The target is ketosteroid isomerase from Cyanobacteriota.

Target sequence: MPEASVQTLRVAEVAFQAFTQGLASGEWSPFLDQLSDDFTFWFPAGSFKGLNHGKEKAKAFFELASSLFPEGLTLTILQVVSNSTTVVFEVRSSGLMAGHPYENQAAIAFDVRDNKICAYREYLGVVFQLGQ

Starting minibinder sequence: GLRIDDKYYLFSRKLPSGEFQAAISNDPKDEEAAFAGGDSKVVSSPAELARWIFDGLPERDVEVDSNLIFLEVLDVAGQ

Computed backbone of the complex, before any changes:
């Protein structure tokens, strides 16, 4: 891999581990510390649809999301794809929302600049299981 | 409202108090009647909102993608 791609991947993987701990435990400060001051996040639906600016709004979003999984949401990495500035984590998530099984597949993209995550984009998949 | 099967619709909202309300109804046209009806609930948190919605599905023989419930609750709570 090019040297810049190796550094991008390393920064993103450290941030992604903090992100997974945020979903598992509700502790978001380690992830928020990896974000640039001009951080943005993109989400496809609802009150957070589109581009959202700043760490304060990011904190509100991530805390709200993890609050719906009081026993934690577990992420499994299915694939990682990267170039010199972006790392995409293809993931499966699973847990309990209000005692009910929750499953999701998503692609989560991190843009890296100056050893910080400057952008987050989440593309949600729909998981359908026959015979439930 | 969100259509959750052939027969039922889910209505949810954030109240001026900061509380949350949900209702399940078979009438897509009258949100206020759904909230005023017997199949509605005011709760104090997004997690309690999700719980009430999920707890109401089995008695109506409703199966719904949990991602739709997650997105509905996230939307309402983020307002």
């Amino acid at each position: 891999m090019p040297e810049a791609s190796v550094q991008t991947l390393r920064v993103a993987e450290v941030a992604f581990q903090a992100f997974t701990q945020g979903l598992a435990s509700g502790e978001w400060s380690p992830f928020l510390d990896q974000l640039s001051d001009d951080f943005t996040f993109w989400f496809p639906a609802g009150s957070f649809k589109g581009l959202n600016h700043g760490k304060e709004k990011a904190k509100a979003f991530f805390e709200l999301a993890s609050s719906l999984f009081p026993e934690g949401l577990t992420l499994t990495i299915l694939q990682v794809v990267s170039n010199s500035t972006t790392v995409v984590f293809e993931v499966r998530s699973s847990g309990l929302m209000a005692g009910h099984p929750y499953e999701n597949q998503a692609a989560i993209a991190f843009d890296v600049r100056d050893n910080k995550i400057c952008a987050y984009r989440e593309y949600l998949g729909v998981v359908f299981q026959l015979g439930q | 409202g969100l259509r959750i099967d052939d027969k039922y619709y889910l209505f949810s909202r954030k109240l001026p108090s900061g509380e949350f309300q949900a209702a399940i109804s078979n009438d897509p046209k009258d949100e206020e009647a759904a909230f005023a009806g017997g199949d509605s609930k005011v709760v104090s948190s997004p997690a309690e909102l999700a719980r009430w919605i999920f707890d109401g599905l089995p008695e109506r023989d409703v199966e719904v993608d949990s991602n739709l419930i997650f997105l509905e609750v996230l939307d309402v709570a983020g307002q």

All structures and binding effects described here are predicted by computation, and none has been measured.

The first candidate carries Ser66Gln, in helix 3 of the binder, and is predicted to bind worse than the starting design. Glutamine keeps serine's contact with target Tyr102 and adds a hydrogen bond to the backbone of target Glu103. Meanwhile, binder Asn67 loses its own bond to that backbone and gains one to target Gly125, so the longer side chain may compete with its neighbour. The starting design remains the current lead.

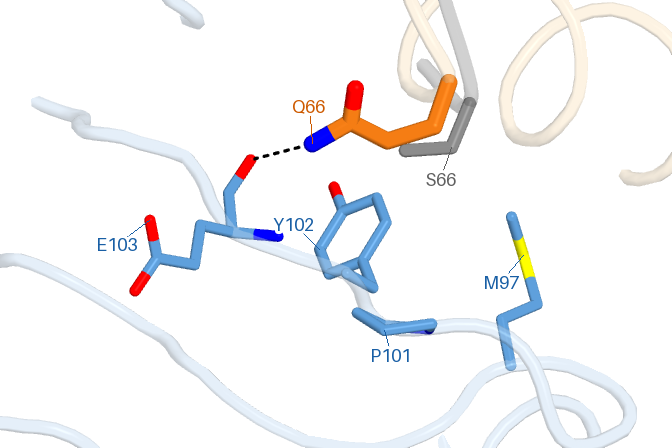
Binder Ser66Gln, with the old side chain in gray, the new one in orange, and target Met97, Pro101, Tyr102 and Glu103 in blue. Only one of the repeated predictions is pictured each time, with dashes for its possible hydrogen bonds; a bond that most other predictions lack is treated as absent in the text.

Combining Glu63Leu in a binder loop with Val73Lys in helix 3 makes the modelled interaction far weaker. In the lead, binder Glu63 has no stable contact, while Val73 rests against target Leu68. The candidate cannot be placed reliably on the target, so its contacts are unknown. A charge beside a hydrophobic leucine is a plausible cause, but the substitutions are not tested separately.

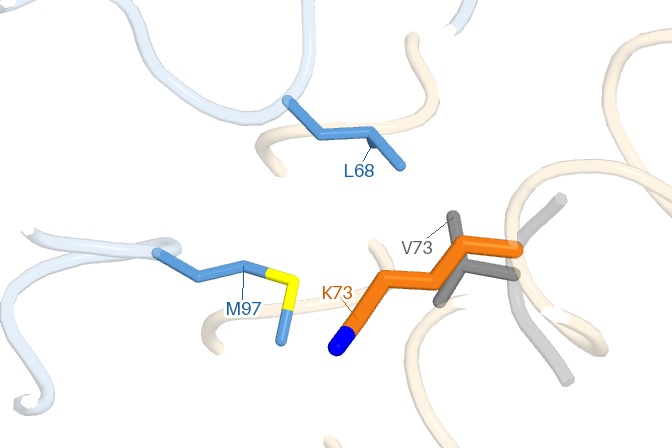
Binder Val73Lys with target Leu68 and Met97.

A candidate with Ala50Met in helix 2 and Asp75Ser in helix 3 is far inferior by the score. Methionine settles against target Leu68 and Met97, where alanine only grazed the surface. Serine keeps the contact with target Gly46 and the bond from its own backbone to target Ser47, but loses aspartate's side-chain hydrogen bonds to that residue. Binder Phe70 also leaves target Tyr102. These losses may outweigh the added packing, though either substitution could be responsible.

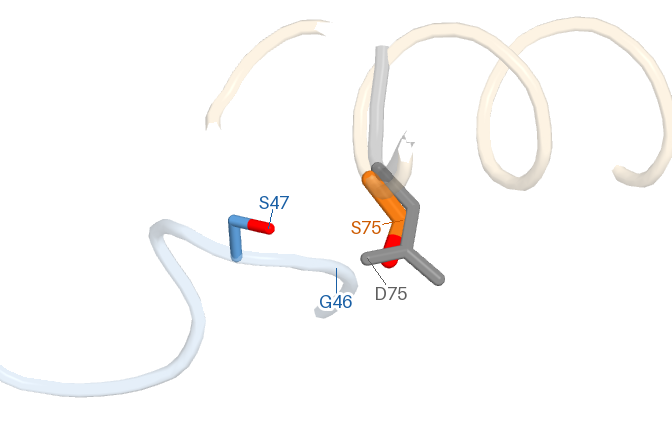
Binder Asp75Ser with target Gly46 and Ser47.

With Glu63Thr in the loop and Ile69Tyr in helix 3, the binder is predicted to bind far worse. Position 63 has no lasting contact before or after. Isoleucine lies against target Met97, whereas tyrosine finds no steady partner. Losing that hydrophobic contact is the more visible explanation, although the pairing leaves it unproven.

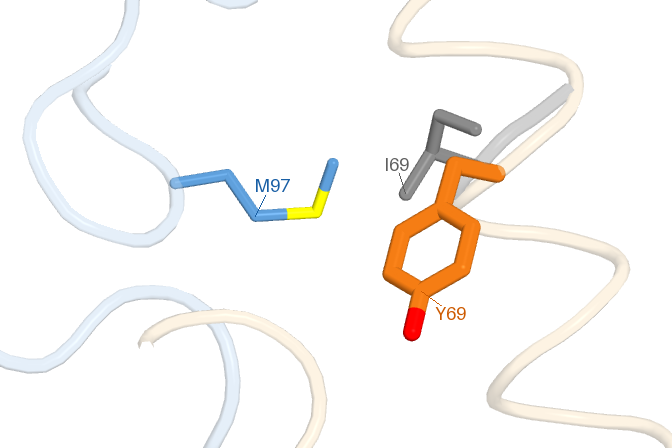
Binder Ile69Tyr with target Met97.

Pro46Arg, in helix 2, greatly weakens the modelled interaction. Arginine retains proline's contact with target Leu64, reaches target Leu68 and hydrogen-bonds to target Ser67, while binder Asn67 swaps backbone partners from target Glu103 to Gly125. These contacts do not explain so large a drop. Proline's restricted backbone may help to shape this part of the helix.

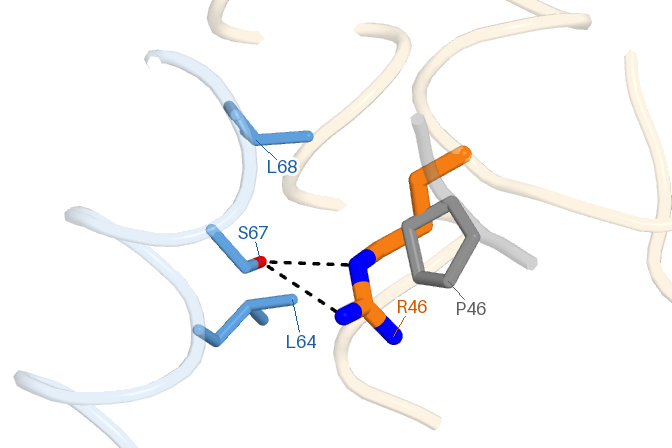
Binder Pro46Arg with target Leu64, Ser67 and Leu68.

At the same position, Pro46Ile is inferior to the current lead by the score. Isoleucine leans on target Leu68 instead of Leu64. Since a charged and a hydrophobic replacement both fall short, proline's compact ring or rigidity probably matters more than hydrophobicity alone.

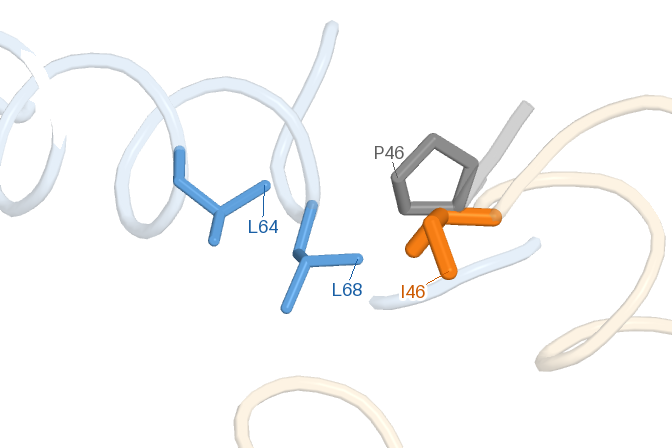
Binder Pro46Ile with target Leu64 and Leu68.

Phe54Tyr, further along helix 2, leaves predicted binding about the same. Both rings sit against target Met97 and His100, and the added hydroxyl makes no hydrogen bond to the target. The substitution is not kept.

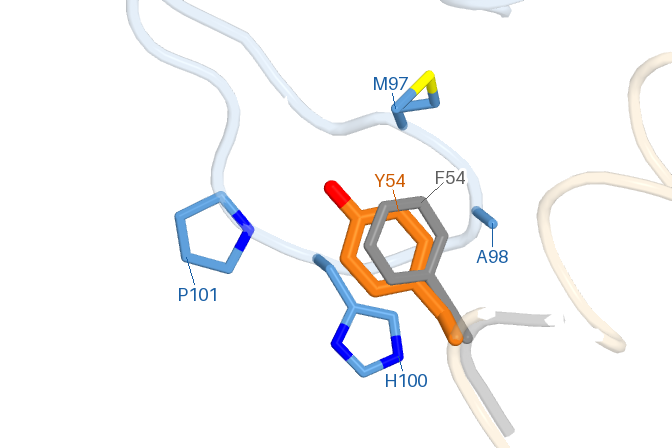
Binder Phe54Tyr with target Met97, Ala98, His100 and Pro101.

The candidate pairing Phe11Arg in strand 1 with Ser66Ala in helix 3 is roughly level with the lead by the score. Neither residue at position 11 engages the target steadily, and alanine touches target Tyr102 as serine does. The serine hydroxyl therefore appears dispensable, and the lead is unchanged.

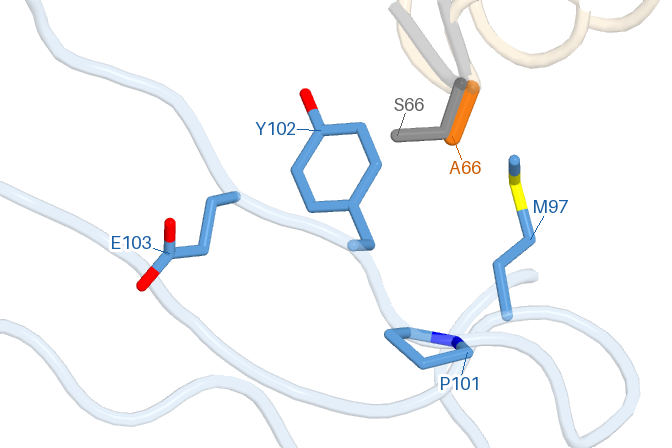
Binder Ser66Ala with target Met97, Pro101, Tyr102 and Glu103.

Ala50Gln and Phe54Gln, both in helix 2, give a candidate that is predicted to bind worse. Binder Gln50 reaches target Leu68 and Met97, and Gln54 stays against target Met97 and His100. Polar amides may be a poor match for this largely hydrophobic patch. Binder Phe70 also loses target Tyr102, as it did in the candidate containing Ala50Met, which hints that a long side chain at position 50 disturbs nearby packing.

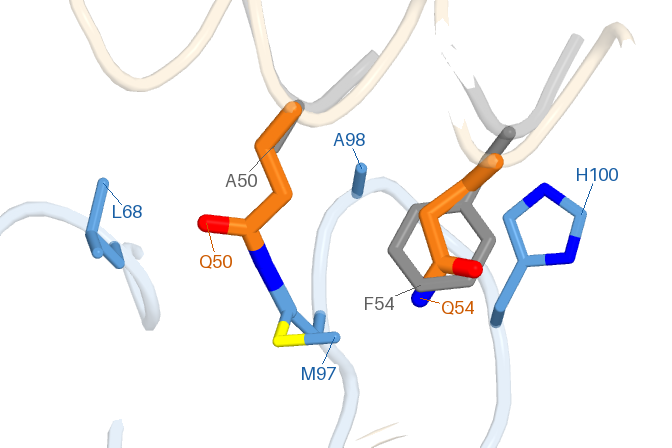
Binder Phe54Gln and Ala50Gln with target Leu68, Met97, Ala98 and His100.

With Trp52Phe in helix 2 and Ser66Pro in helix 3, the modelled interaction is essentially unchanged, and neither substitution is adopted. Position 52 has no persistent target contact in either form. Proline only brushes target Met97, Pro101 and Tyr102, suggesting that serine's closer contact with Tyr102 contributes little. Binder position 66 seems to accept compact residues more readily than glutamine.

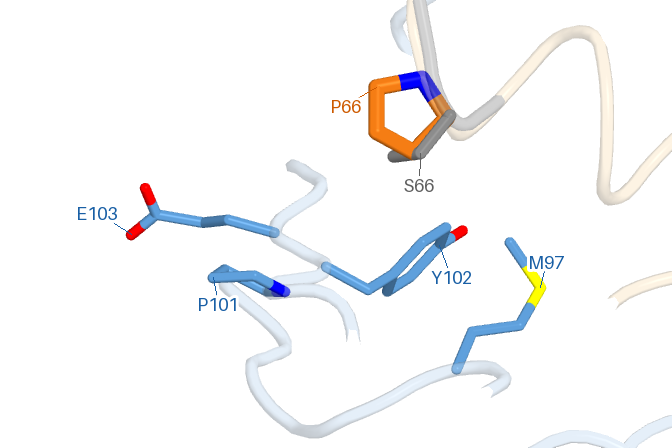
Binder Ser66Pro with target Met97, Pro101, Tyr102 and Glu103.

The candidate carrying Phe54Leu in helix 2 is predicted to bind better. Leucine keeps phenylalanine's partners, target Met97 and His100, and the new contacts arise elsewhere. Binder Asp55 hydrogen-bonds to target His100, binder Leu68 meets target Val126, and binder Phe70 reaches target Ala65. Each of these also appears in candidates that bring no gain, so none explains the result alone. A smaller side chain that is still hydrophobic may simply fit this patch better than a ring or an amide. This candidate becomes the current lead.

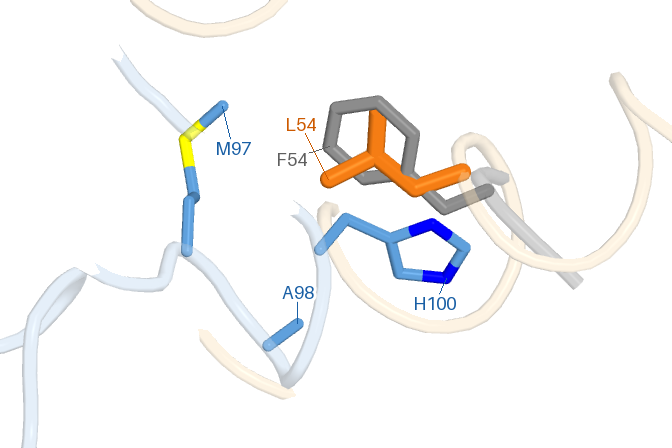
Binder Phe54Leu with target Met97, Ala98 and His100.

On this new background, the loop substitution Asp65Glu makes no clear difference to the score. Aspartate hydrogen-bonds to the backbone of target Val127, whereas the longer glutamate rests against that residue. Binder Asn67 loses its bond to target Glu103, and binder Leu68 leaves target Val126. These contacts appear exchangeable at little cost, and the lead keeps aspartate.

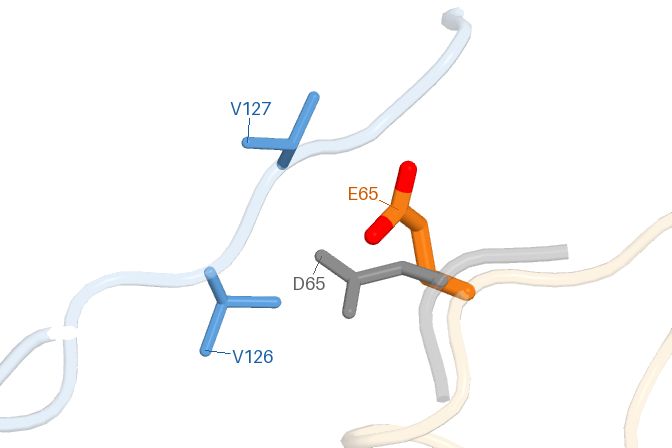
Binder Asp65Glu with target Val126 and Val127.

Asp75Tyr, in helix 3, makes the modelled interaction much weaker. Tyrosine preserves the contact with target Gly46 and the bond from the binder backbone to target Ser47. It loses the bonds that the carboxylate makes to both the backbone and the side chain of Ser47, and a new contact between binder Leu71 and target Ala45 does not compensate. This single substitution supports the inference that the target loop favors a short side chain with well-placed hydrogen-bond acceptors.

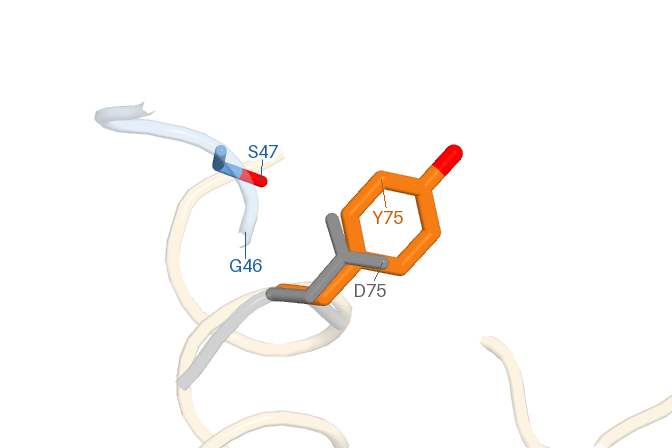
Binder Asp75Tyr with target Gly46 and Ser47.

Leu54His in helix 2 together with Asp75Ser in helix 3 is far inferior by the score. Histidine touches and hydrogen-bonds to target His100 but gives up target Met97. Serine again lacks aspartate's side-chain bonds to target Ser47, and binder Leu68 loses target Phe128. The effects cannot be separated, although every candidate that replaces binder Asp75 shows a large predicted loss.

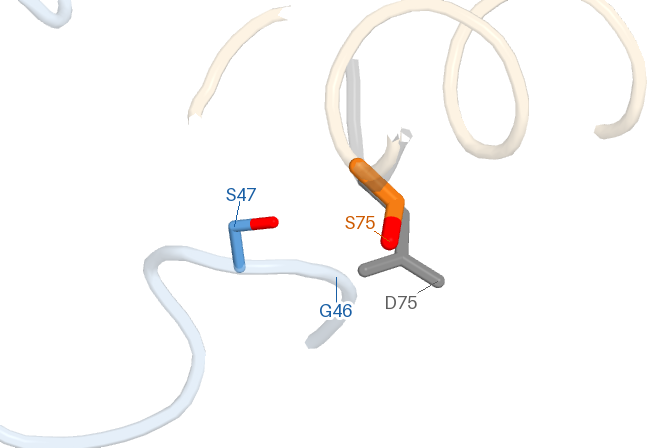
Binder Asp75Ser beside target Gly46 and Ser47.

With Gln79Tyr at its C-terminus, the binder is predicted to bind worse. In the current lead, glutamine makes only glancing contact with target Ser47. Tyrosine bonds to that serine through its backbone, and binder Asp65 gains packing against target Val127. The contacts do not account for the decline.

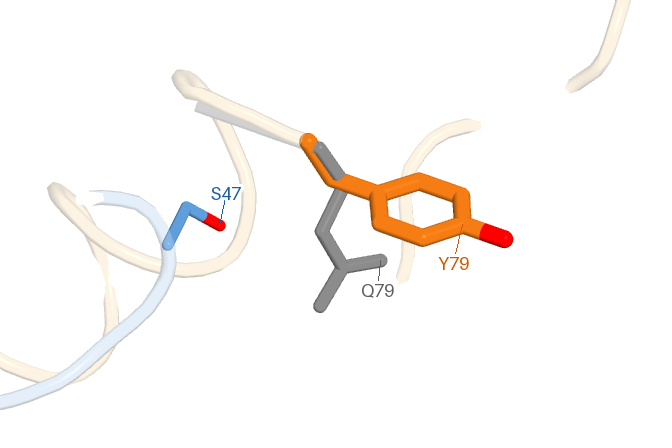
Binder Gln79Tyr with target Ser47.

When Ala47Val in helix 2 is combined with Asn67Arg in helix 3, the modelled interaction gets stronger. Alanine only skims the target, while valine nestles against target Leu68, Pro70 and Ala98. Asparagine hydrogen-bonds to target Tyr102 and Asn104 and to the backbones of Glu103 and Gly125. Arginine keeps only the Asn104 bond but lies along target Tyr102, Asn104 and Val127. Nearby, binder Asp65 trades its bond to target Val127 for packing, and binder Leu68 leaves target Val126 and Phe128. Fuller packing at the substituted sites may outweigh these losses, but neither substitution can be credited alone. Both join Phe54Leu in the current lead.

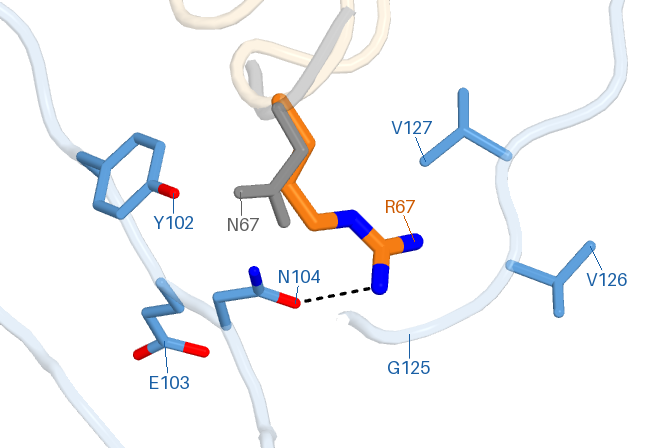
Binder Asn67Arg with target Tyr102, Glu103, Asn104, Gly125, Val126 and Val127.

A candidate with Ile4Ser in the N-terminal loop and Phe70Ile in helix 3 is inferior by the score. Serine loses a marginal contact with target Gln129. Binder Ile70 still meets target Leu68, Phe69, Met97 and Tyr102, but binder Arg67 loses its contact with Tyr102 and its bond to target Asn104. The smaller, branched side chain may fill this hydrophobic site less well and unsettle its neighbours, though a contribution from Ile4Ser cannot be excluded. Neither is retained.

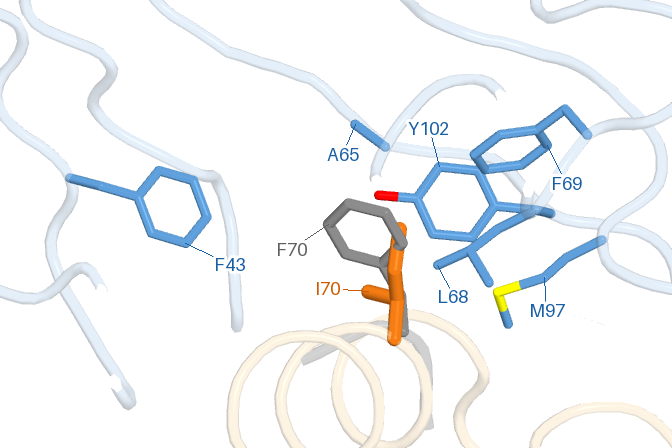
Binder Phe70Ile with target Phe43, Ala65, Leu68, Phe69, Met97 and Tyr102.

The best design overall carries Ala47Val, Phe54Leu and Asn67Arg. It is predicted to bind far better than the starting design, and its interface is modelled with confidence.

Final sequence: GLRIDDKYYLFSRKLPSGEFQAAISNDPKDEEAAFAGGDSKVVSSPVELARWILDGLPERDVEVDSRLIFLEVLDVAGQ

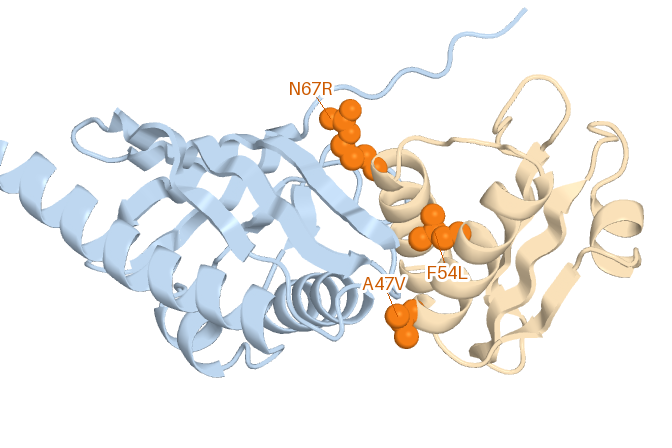
The whole final complex, with the target in pale blue, the binder in pale orange and the side chains that differ from the start as orange spheres.

The predictions favor a binder that covers the target's hydrophobic surface with two helices. On helix 3, binder Phe70 sits among target Leu68, Phe69, Met97 and Tyr102. Binder Ile69, Leu71, Val73, Leu74 and Ala77 complete a nonpolar face that extends to target Phe43, Leu64 and Ala65, although positions 71, 74 and 77 are untested. On helix 2, the preferred residues are proline at 46, against target Leu64, and leucine at 54, against target Met97 and His100. Valine at binder position 47 and arginine at 67 are favored as a pair, the first adding compact hydrophobic packing and the second combining long reach with a hydrogen bond to target Asn104.

The clearest polar preference is for aspartate at binder position 75, bonded to target Ser47. Binder Arg51 and Asp55 add hydrogen bonds to target Ala98 and His100, respectively, but are also untested. The predictions argue against replacing binder Asp75 or Pro46, and against glutamine at 66 or tyrosine at 79. Less firmly, because the evidence comes from paired substitutions, they disfavor lysine at 73, tyrosine at 69, isoleucine at 70, glutamine or histidine at 54, and long side chains at 50. Extra contacts alone are a poor guide, since several candidates gain them and are still predicted to bind worse.